# Reshaping a nanobody interface with a bacterial ester cyclase

The starting design is a nanobody that lays its CDR1 and CDR2 loops along a helix of a bacterial ester cyclase and reaches into a largely hydrophobic pocket with CDR3. All structures and binding effects described here are computed, and none has been tested by experiment.

Target sequence: MLHAFYRDYIDCLNRQDWDQLGRYVAGDVRHNGRLLGLSGYRSMLVKDFEDIPDLLFKIDRLACEPPLIAARLKFDCSPKGSFLGLAINGRRISFAENVFYEVTNGKIADVFSVIDKTAIEDQIGK

Starting nanobody: EVQLVESGGGLVQPGGSLRLSCAASGFTFSDYTMGWFRQAPGQEREFVALISGRGSYADYSDSARGRFTISRDNAKNTVYLQMNSLKPEDTGVYFCAAFNWSMFADEGEDDYWGQGTQVTVSS

Folding the sequences together gives this model.
């Protein structure tokens, strides 16, 4: 149940189907402790795809134990300018994200995410 | 130093219009999602509208949709809120806010807030 839900959510992100995001993300969603709400969450995603036009969320590992989802996501993309304070400027980078989600009332309500920034730093010649 | 300075508030009759402006400085304006929030006395601050860094995406609260339009001019580092068909329940202090959120940020991206401009809708 949560496996299919999460795969559908990731597919929604990769299609950039922002009108349907509210099927998966709660109106009061938090991301790394910040209360973004659905509008803020959607705006954040729009900006990330603008900054990284070739962005694609790939599931590398997925574990579900309701109400929790844990995922490792993999990225291979070319941010146009700065990314995480690093001057990428169109260079192709690969990195991972480890993320936990808490699902409340059938929707993602809390997201805790960590990015392997050191891997990016190593790739760009530091 | 980051500054967000709102202007354009005032007293208006129900059904009237106002245009709010927020002049930004101290950061790369086009990197930030800009938003308008409002707070009535005794109430929590509530979302009104936001617009993405390039202006390609805008979103509104249910109460604002159809009546308010957010826009931005990145050459002037300014975000606007055109408010039409104003109602007494729109009364409050309107705050400009700037966000540099990312799905990939760990923590610590500061949100910036203006001091607010008063909007009063009253006969």
């Amino acid at each position: 149940m949560l496996h299919a839900f999460y795969r559908d959510y990731i597919d929604c992100l990769n299609r950039q189907d922002w009108d349907q995001l509210g099927r998966y993300v709660a109106g009061d969603v938090r991301h790394n402790g910040r209360l973004l709400g659905l509008s803020g969450y959607r705006s954040m995603l729009v900006k990330d795809f603008e900054d990284i036009p070739d962005l694609l969320f790939k599931i590398d590992r997925l574990a579900c134990e309701p109400p929790l989802i844990a995922a490792r996501l993999k990225f291979d993309c070319s941010p146009k300018g700065s990314f995480l304070g690093l001057a990428i400027n169109g260079r192709r980078i690969s990195f991972a994200e480890n993320v936990f989600y808490e699902v409340t009332n059938g929707k993602i309500a809390d997201v805790f995410s960590v990015i392997d920034k050191t891997a990016i730093e190593d790739q760009i010649g530091k | 130093e980051v500054q967000l300075v709102e202007s354009g508030g005032g007293l208006v009759q129900p059904g009237g219009s106002l245009r709010l402006s927020c002049a930004a400085s101290g950061f790369t304006f086009s990197d930030y999602t800009m938003g308008w929030f409002r707070q009535a006395p005794g109430q929590e601050r509530e979302f009104v509208a936001l617009i993405s860094g390039r202006g390609s995406y805008a979103d509104y609260s249910d109460s604002a949709r159809g009546r308010f339009t957010i826009s931005r001019d990145n050459a002037k580092n300014t975000v606007y809120l055109q408010m039409n068909s104003l109602k007494p329940e729109d009364t409050g202090v309107y705050f400009c806010a700037a966000f540099n959120w990312s799905m990939f940020a760990d923590e610590g991206e500061d949100d910036y807030w203006g001091q607010g401009t008063q909007v009063t809708v009253s006969s």

Residues are numbered sequentially along each chain, not by an antibody scheme. Along the helix, the binder's Thr33, Ser56, Tyr57 and Asp59 hydrogen bond to target Ser43, Glu50, Arg42 and Ser39, respectively. In CDR3, Trp101 and Met103 rest against target Met44 and its neighbors, while binder Phe104 sits among target Leu55, Phe75, Phe83, Phe95 and Ile115. Each candidate is built from, and compared with, the baseline: the best design so far.

## The CDR2 edge and the CDR3 pocket

The first candidate has alanine in place of Ser56 and glutamate in place of Asp110, and it comes out level in the prediction. The hydrogen bond from position 56 to target Glu50 disappears, as does the packing of binder Arg54 on that residue. Binder Asp110 only grazes target Arg34, and its replacement finds no lasting partner. These contacts appear dispensable here, and the baseline stays.

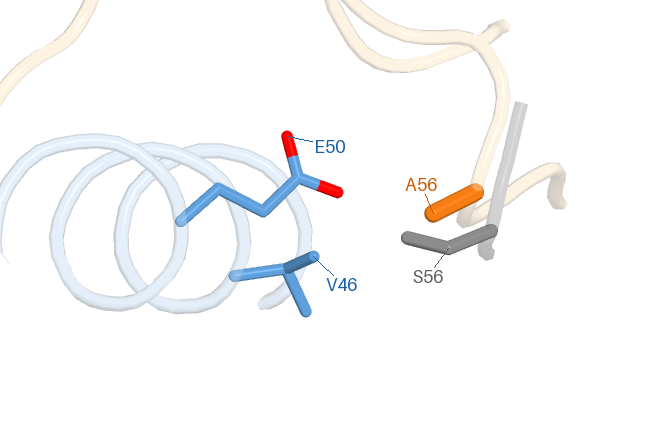
Alanine in place of Ser56 near target Val46 and Glu50, with the old side chain gray, the new one orange and target residues blue. Here and below, any dashes link polar atoms that lie close in one sampled model; the discussion ignores those that don't recur across predictions.

With tyrosine in place of Asp59, glutamine in place of Phe104 and tyrosine in place of Asp111, the nanobody is expected to be a much weaker binder. No reliable pose emerges, so only the old contacts offer clues. The swaps remove the aspartates that form salt bridges with target Arg42 and Arg34, and replace the pocket's aromatic ring with a polar amide. Any of these could be costly.

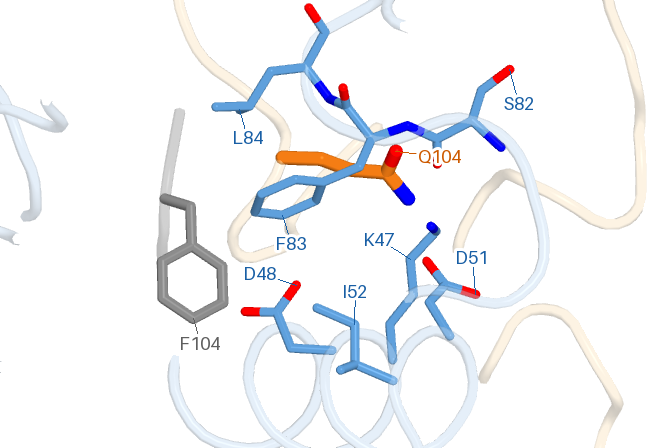
Glutamine in place of Phe104, laid onto the earlier design's pose, near target Asp48, Ile52 and Phe83.

Histidine in place of Phe104, together with threonine in place of Asp106, underperforms in silico. Again the binder cannot be placed with certainty. Its Asp106 only brushes the target in the baseline, so suspicion falls on position 104, where a smaller, more polar ring probably suits the hydrophobic lining less well.

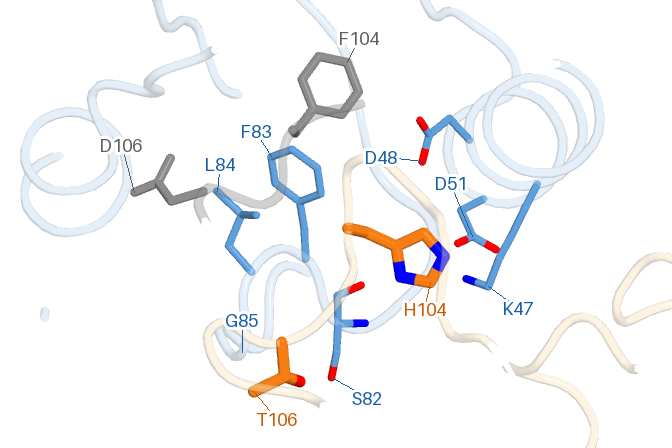
Histidine in place of Phe104 and threonine in place of Asp106, laid onto the earlier design's pose, near target Asp48, Phe83 and Leu84.

## The rim of the interface

Serine in place of Asp31, lysine in place of Arg54 and glutamate in place of Asp106 leave predicted binding about the same. Position 31 loses a backbone hydrogen bond to target Lys47, the lysine keeps a positive charge near target Lys80, and position 106 stays loosely engaged. None of the swaps is kept.

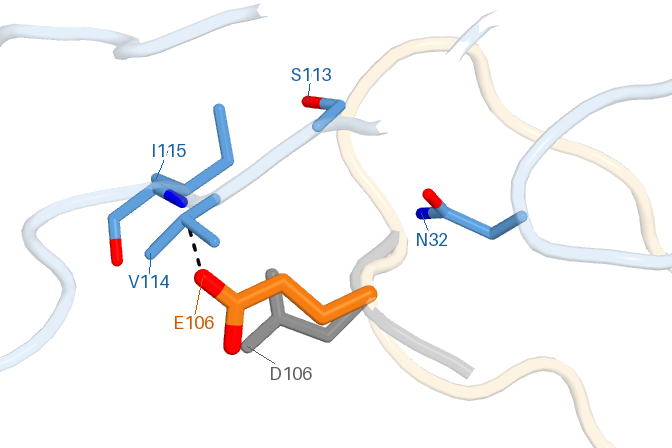
Glutamate in place of Asp106, with target Asn32, Ser113, Val114 and Ile115.

Tyrosine in place of Asn100 is computed to be neutral. The asparagine only skims target Lys47, whereas the tyrosine lies against target Leu84 and hydrogen bonds to its backbone. Binder Phe104 also reaches that leucine. The contacts do not explain why these additions bring no gain, and the baseline stands.

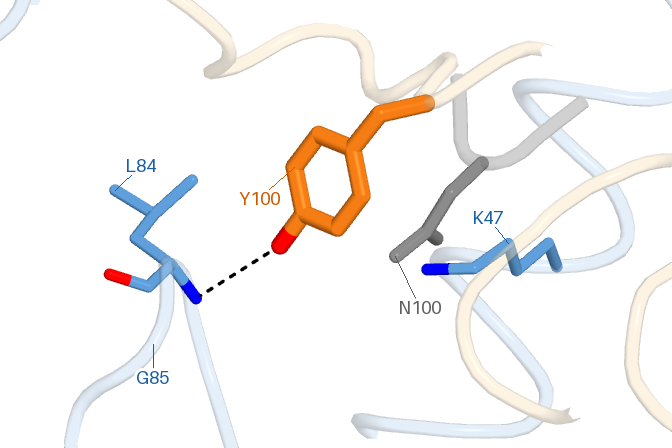
Tyrosine in place of Asn100, with target Lys47, Leu84 and Gly85.

Tyrosine in place of Arg54 ties with the baseline in silico and is not adopted. It preserves packing on target Glu50 and removes the like charge beside target Lys80, which suggests that this repulsion costs little.

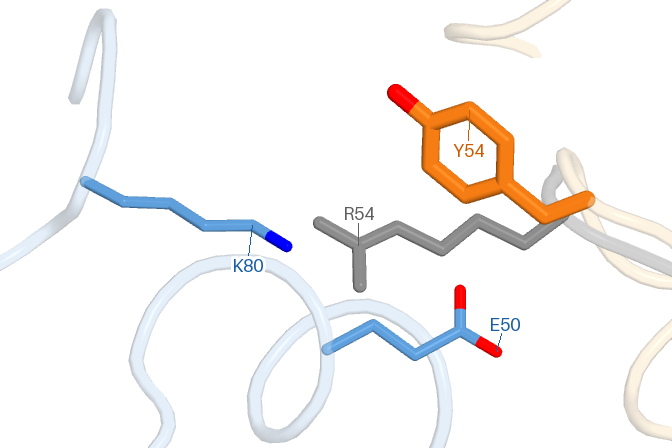
Tyrosine in place of Arg54, with target Glu50 and Lys80.

With serine in place of Glu107 and tryptophan in place of Asp110, the modelled interface deteriorates. Neither position holds the target firmly, before or after. The losses appear elsewhere: binder Thr33 gives up its hydrogen bond to target Ser43, and binder Arg54 and Trp101 lose their packing on target Glu50 and Gly40, respectively. The effect may be indirect, through the shape of the loop.

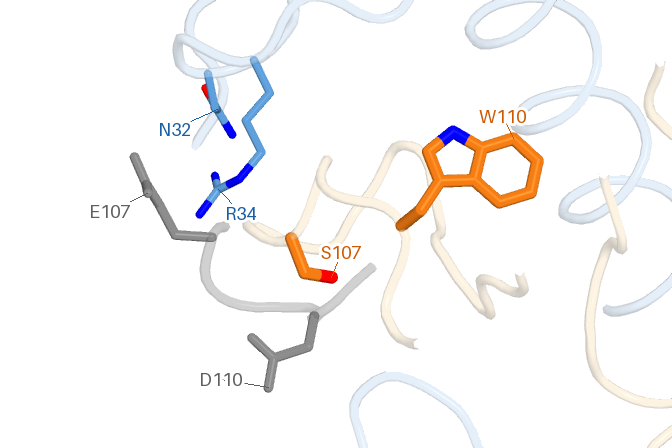
Serine in place of Glu107 and tryptophan in place of Asp110, with target Asn32 and Arg34.

## CDR2 along the target helix

Proline in place of Gly53 comes out far ahead in the prediction. The glycine makes no persistent contact, but the proline ring rests on target Lys47, and binder Met103 gains packing on target Asp48. Proline plausibly supplies a nonpolar surface for the lysine's hydrocarbon stem while restraining a flexible loop. This candidate becomes the baseline.

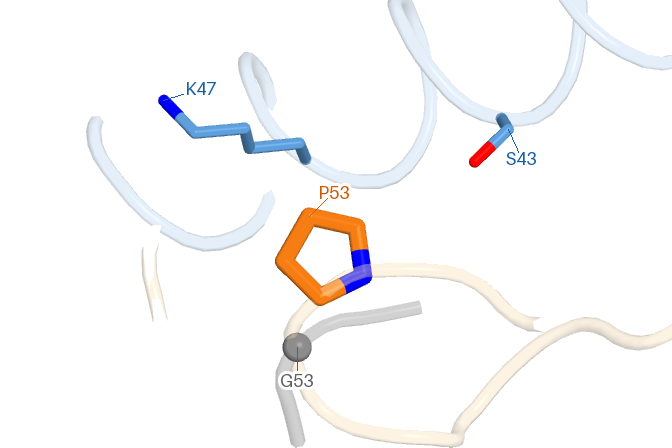
Proline in place of Gly53, with target Ser43 and Lys47.

Tyrosine in place of Asp59, on its own, is computed to be strongly unfavorable. The aspartate nestles against target Ser39 and hydrogen bonds to it. The tyrosine lies on target Asp19 and Arg42 instead, and the bond from binder Thr33 to target Ser43 is lost. The bulky ring seems unable to reproduce the carboxylate's close polar fit, so the aspartate stays.

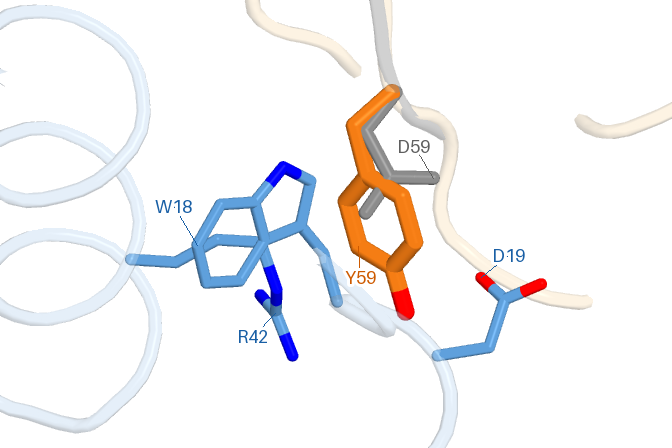
Tyrosine in place of Asp59, with the old binder laid onto the new pose, near target Trp18, Asp19 and Arg42.

## CDR3 and its CDR2 neighbors

A candidate with tyrosine in place of Ser52, arginine in place of Phe104 and aspartate in place of Glu109 falls far behind in the prediction. It has no dependable pose. A charge in the hydrophobic pocket is a likely liability, consistent with the other polar replacements of binder Phe104. However, the tyrosine could also crowd target Ser43 and Val46, and the aspartate could disturb a backbone hydrogen bond to target Arg34.

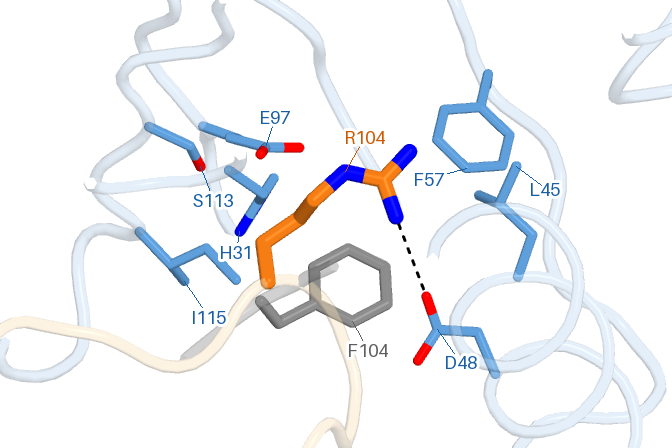
Arginine in place of Phe104, with target Leu45, Asp48, Phe57, Glu97 and Ile115.

Phenylalanine in place of Tyr57, leucine in place of Asn100 and glutamate in place of Asp106 underperform by a wide margin in silico. The pose shifts. Position 57 keeps target Ser43 but loses Arg42 and Val46, and position 100 trades a backbone hydrogen bond to target Arg34 for packing on Leu84. Binder Thr33, Leu50 and Arg54 also lose contacts. New ones, including a salt bridge from binder Glu44 to target Arg30, apparently cannot compensate, and no single swap can be blamed.

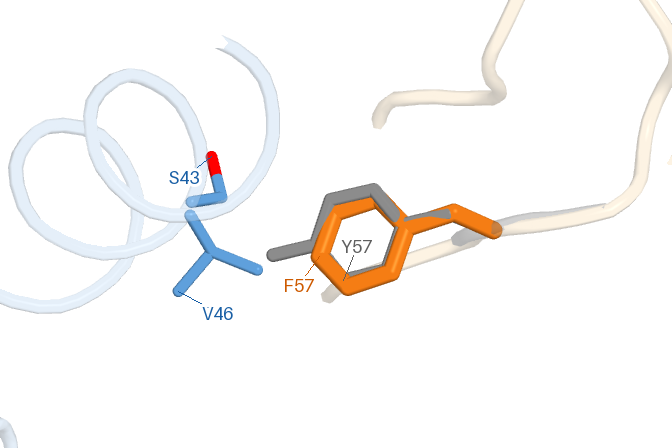
Phenylalanine in place of Tyr57, with the old binder laid onto the new pose, near target Ser43 and Val46.

With proline in place of Ala105 and aspartate in place of Gly108, the modelled interface improves. Position 105 exchanges a backbone hydrogen bond to target Asn32 for packing on target His31, Ser113 and Ile115. Binder Met103 now reaches target Phe57, and binder Asp106 meets target Leu84. Position 108 goes from grazing target Arg34 to having no stable partner, so the proline is the likelier contributor, though it is not tested alone. Both swaps enter the baseline.

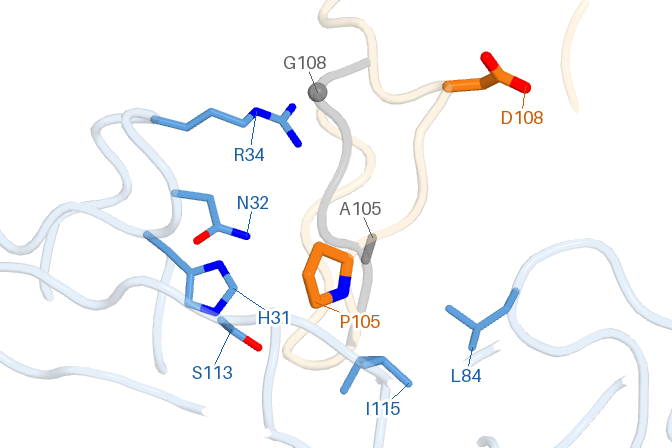
Proline in place of Ala105 and aspartate in place of Gly108, with target His31, Asn32, Arg34, Ser113 and Ile115.

Isoleucine in place of Ser102 and leucine in place of Asp106 are expected to give a much weaker binder. The serine's hydrogen bond to target Asp48 vanishes, along with the salt bridge that the aspartate makes to target Lys117 in this baseline. The leucine still touches target Leu84, and contacts rearrange around binder Met103 and Phe104. Depriving charged target residues of their polar partners probably accounts for the cost.

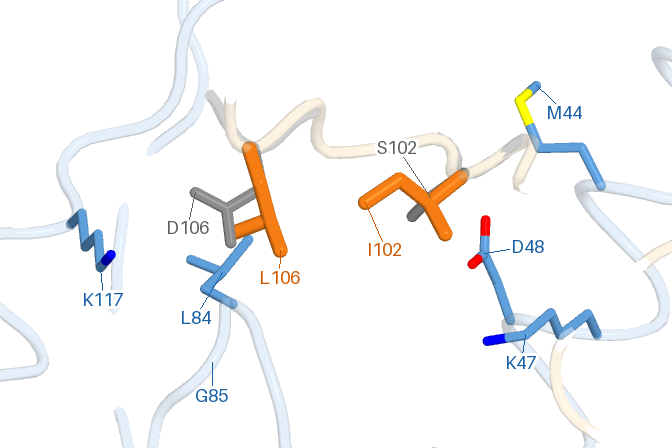
Isoleucine in place of Ser102 and leucine in place of Asp106, with target Asp48, Leu84 and Lys117.

## The helix-facing side of CDR1 and CDR2

The combination of isoleucine in place of Thr33, threonine in place of Ser52 and leucine in place of Tyr57 is computed to be favorable. The isoleucine replaces a hydrogen bond to target Ser43 with packing on that serine and Lys47. The threonine adds contact with target Val46, while the leucine keeps target Arg42 and Val46 but leaves Ser43. Elsewhere, binder Phe47 meets target Ser39, binder Asp59 regains its salt bridge to target Arg42, and binder Trp101 forms a backbone hydrogen bond to target Lys47. The branched side chains may together fit the helix more snugly, and all three are carried forward.

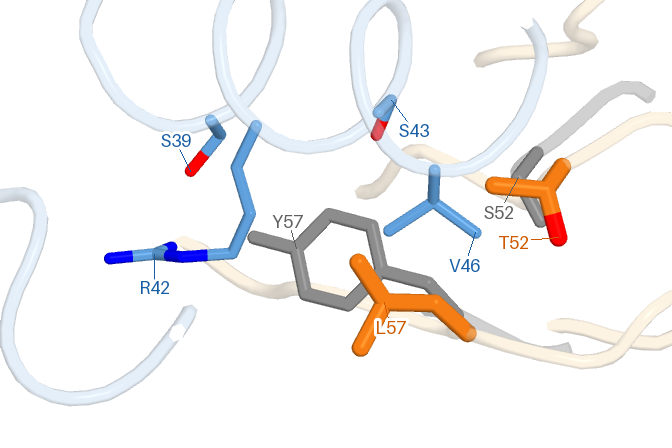
Leucine in place of Tyr57 and threonine in place of Ser52, with target Ser39, Arg42, Ser43 and Val46.

Glutamate in place of Ser56, paired with serine in place of Asp59, comes out behind in the prediction. The glutamate puts a negative charge against target Glu50, where the baseline has a hydrogen bond. The new serine hardly reaches target Ser39 and Arg42, losing both the hydrogen bond and the salt bridge. Either swap could be responsible, and neither is kept.

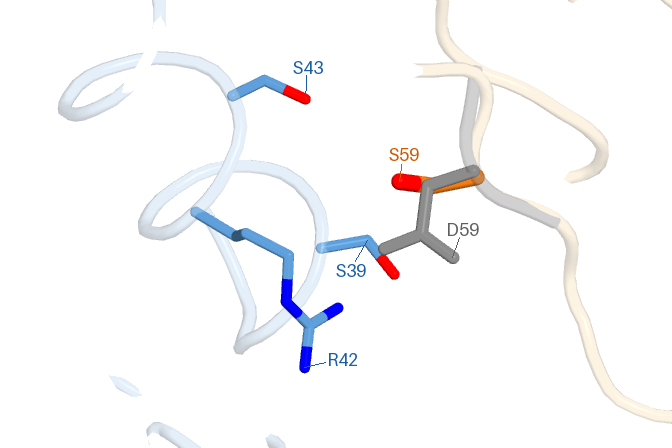
Serine in place of Asp59, with target Ser39, Arg42 and Ser43.

## The whole interface

The best design carries Ile33, Thr52, Pro53, Leu57, Pro105 and Asp108. It is expected to be a much stronger binder than the start, and its modelled pose is well defined.

Final nanobody: EVQLVESGGGLVQPGGSLRLSCAASGFTFSDYIMGWFRQAPGQEREFVALITPRGSLADYSDSARGRFTISRDNAKNTVYLQMNSLKPEDTGVYFCAAFNWSMFPDEDEDDYWGQGTQVTVSS

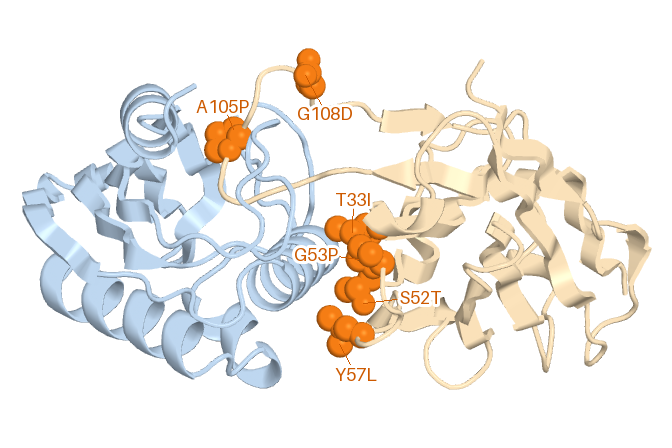
The final complex, with the target pale blue, the binder pale orange and side chains that differ from the start as orange spheres.

In and around the pocket, the predictions favor a hydrophobic CDR3 core of Trp101, Met103, Phe104 and Pro105. They favor polar partners beside it: binder Ser102 for target Asp48, binder Asp106 for target Lys117, and binder Glu109 and Asp111 for target Arg34. Along the helix, they favor proline at binder position 53 and aspartate at 59, the choices best supported by single swaps, with branched side chains at 33, 52 and 57 as a group.

The predictions argue against tyrosine at binder position 59. Less conclusively, because the swaps come in combinations, they also discourage polar or charged residues at 104, nonpolar residues at both 102 and 106, and an acid at 56 facing target Glu50.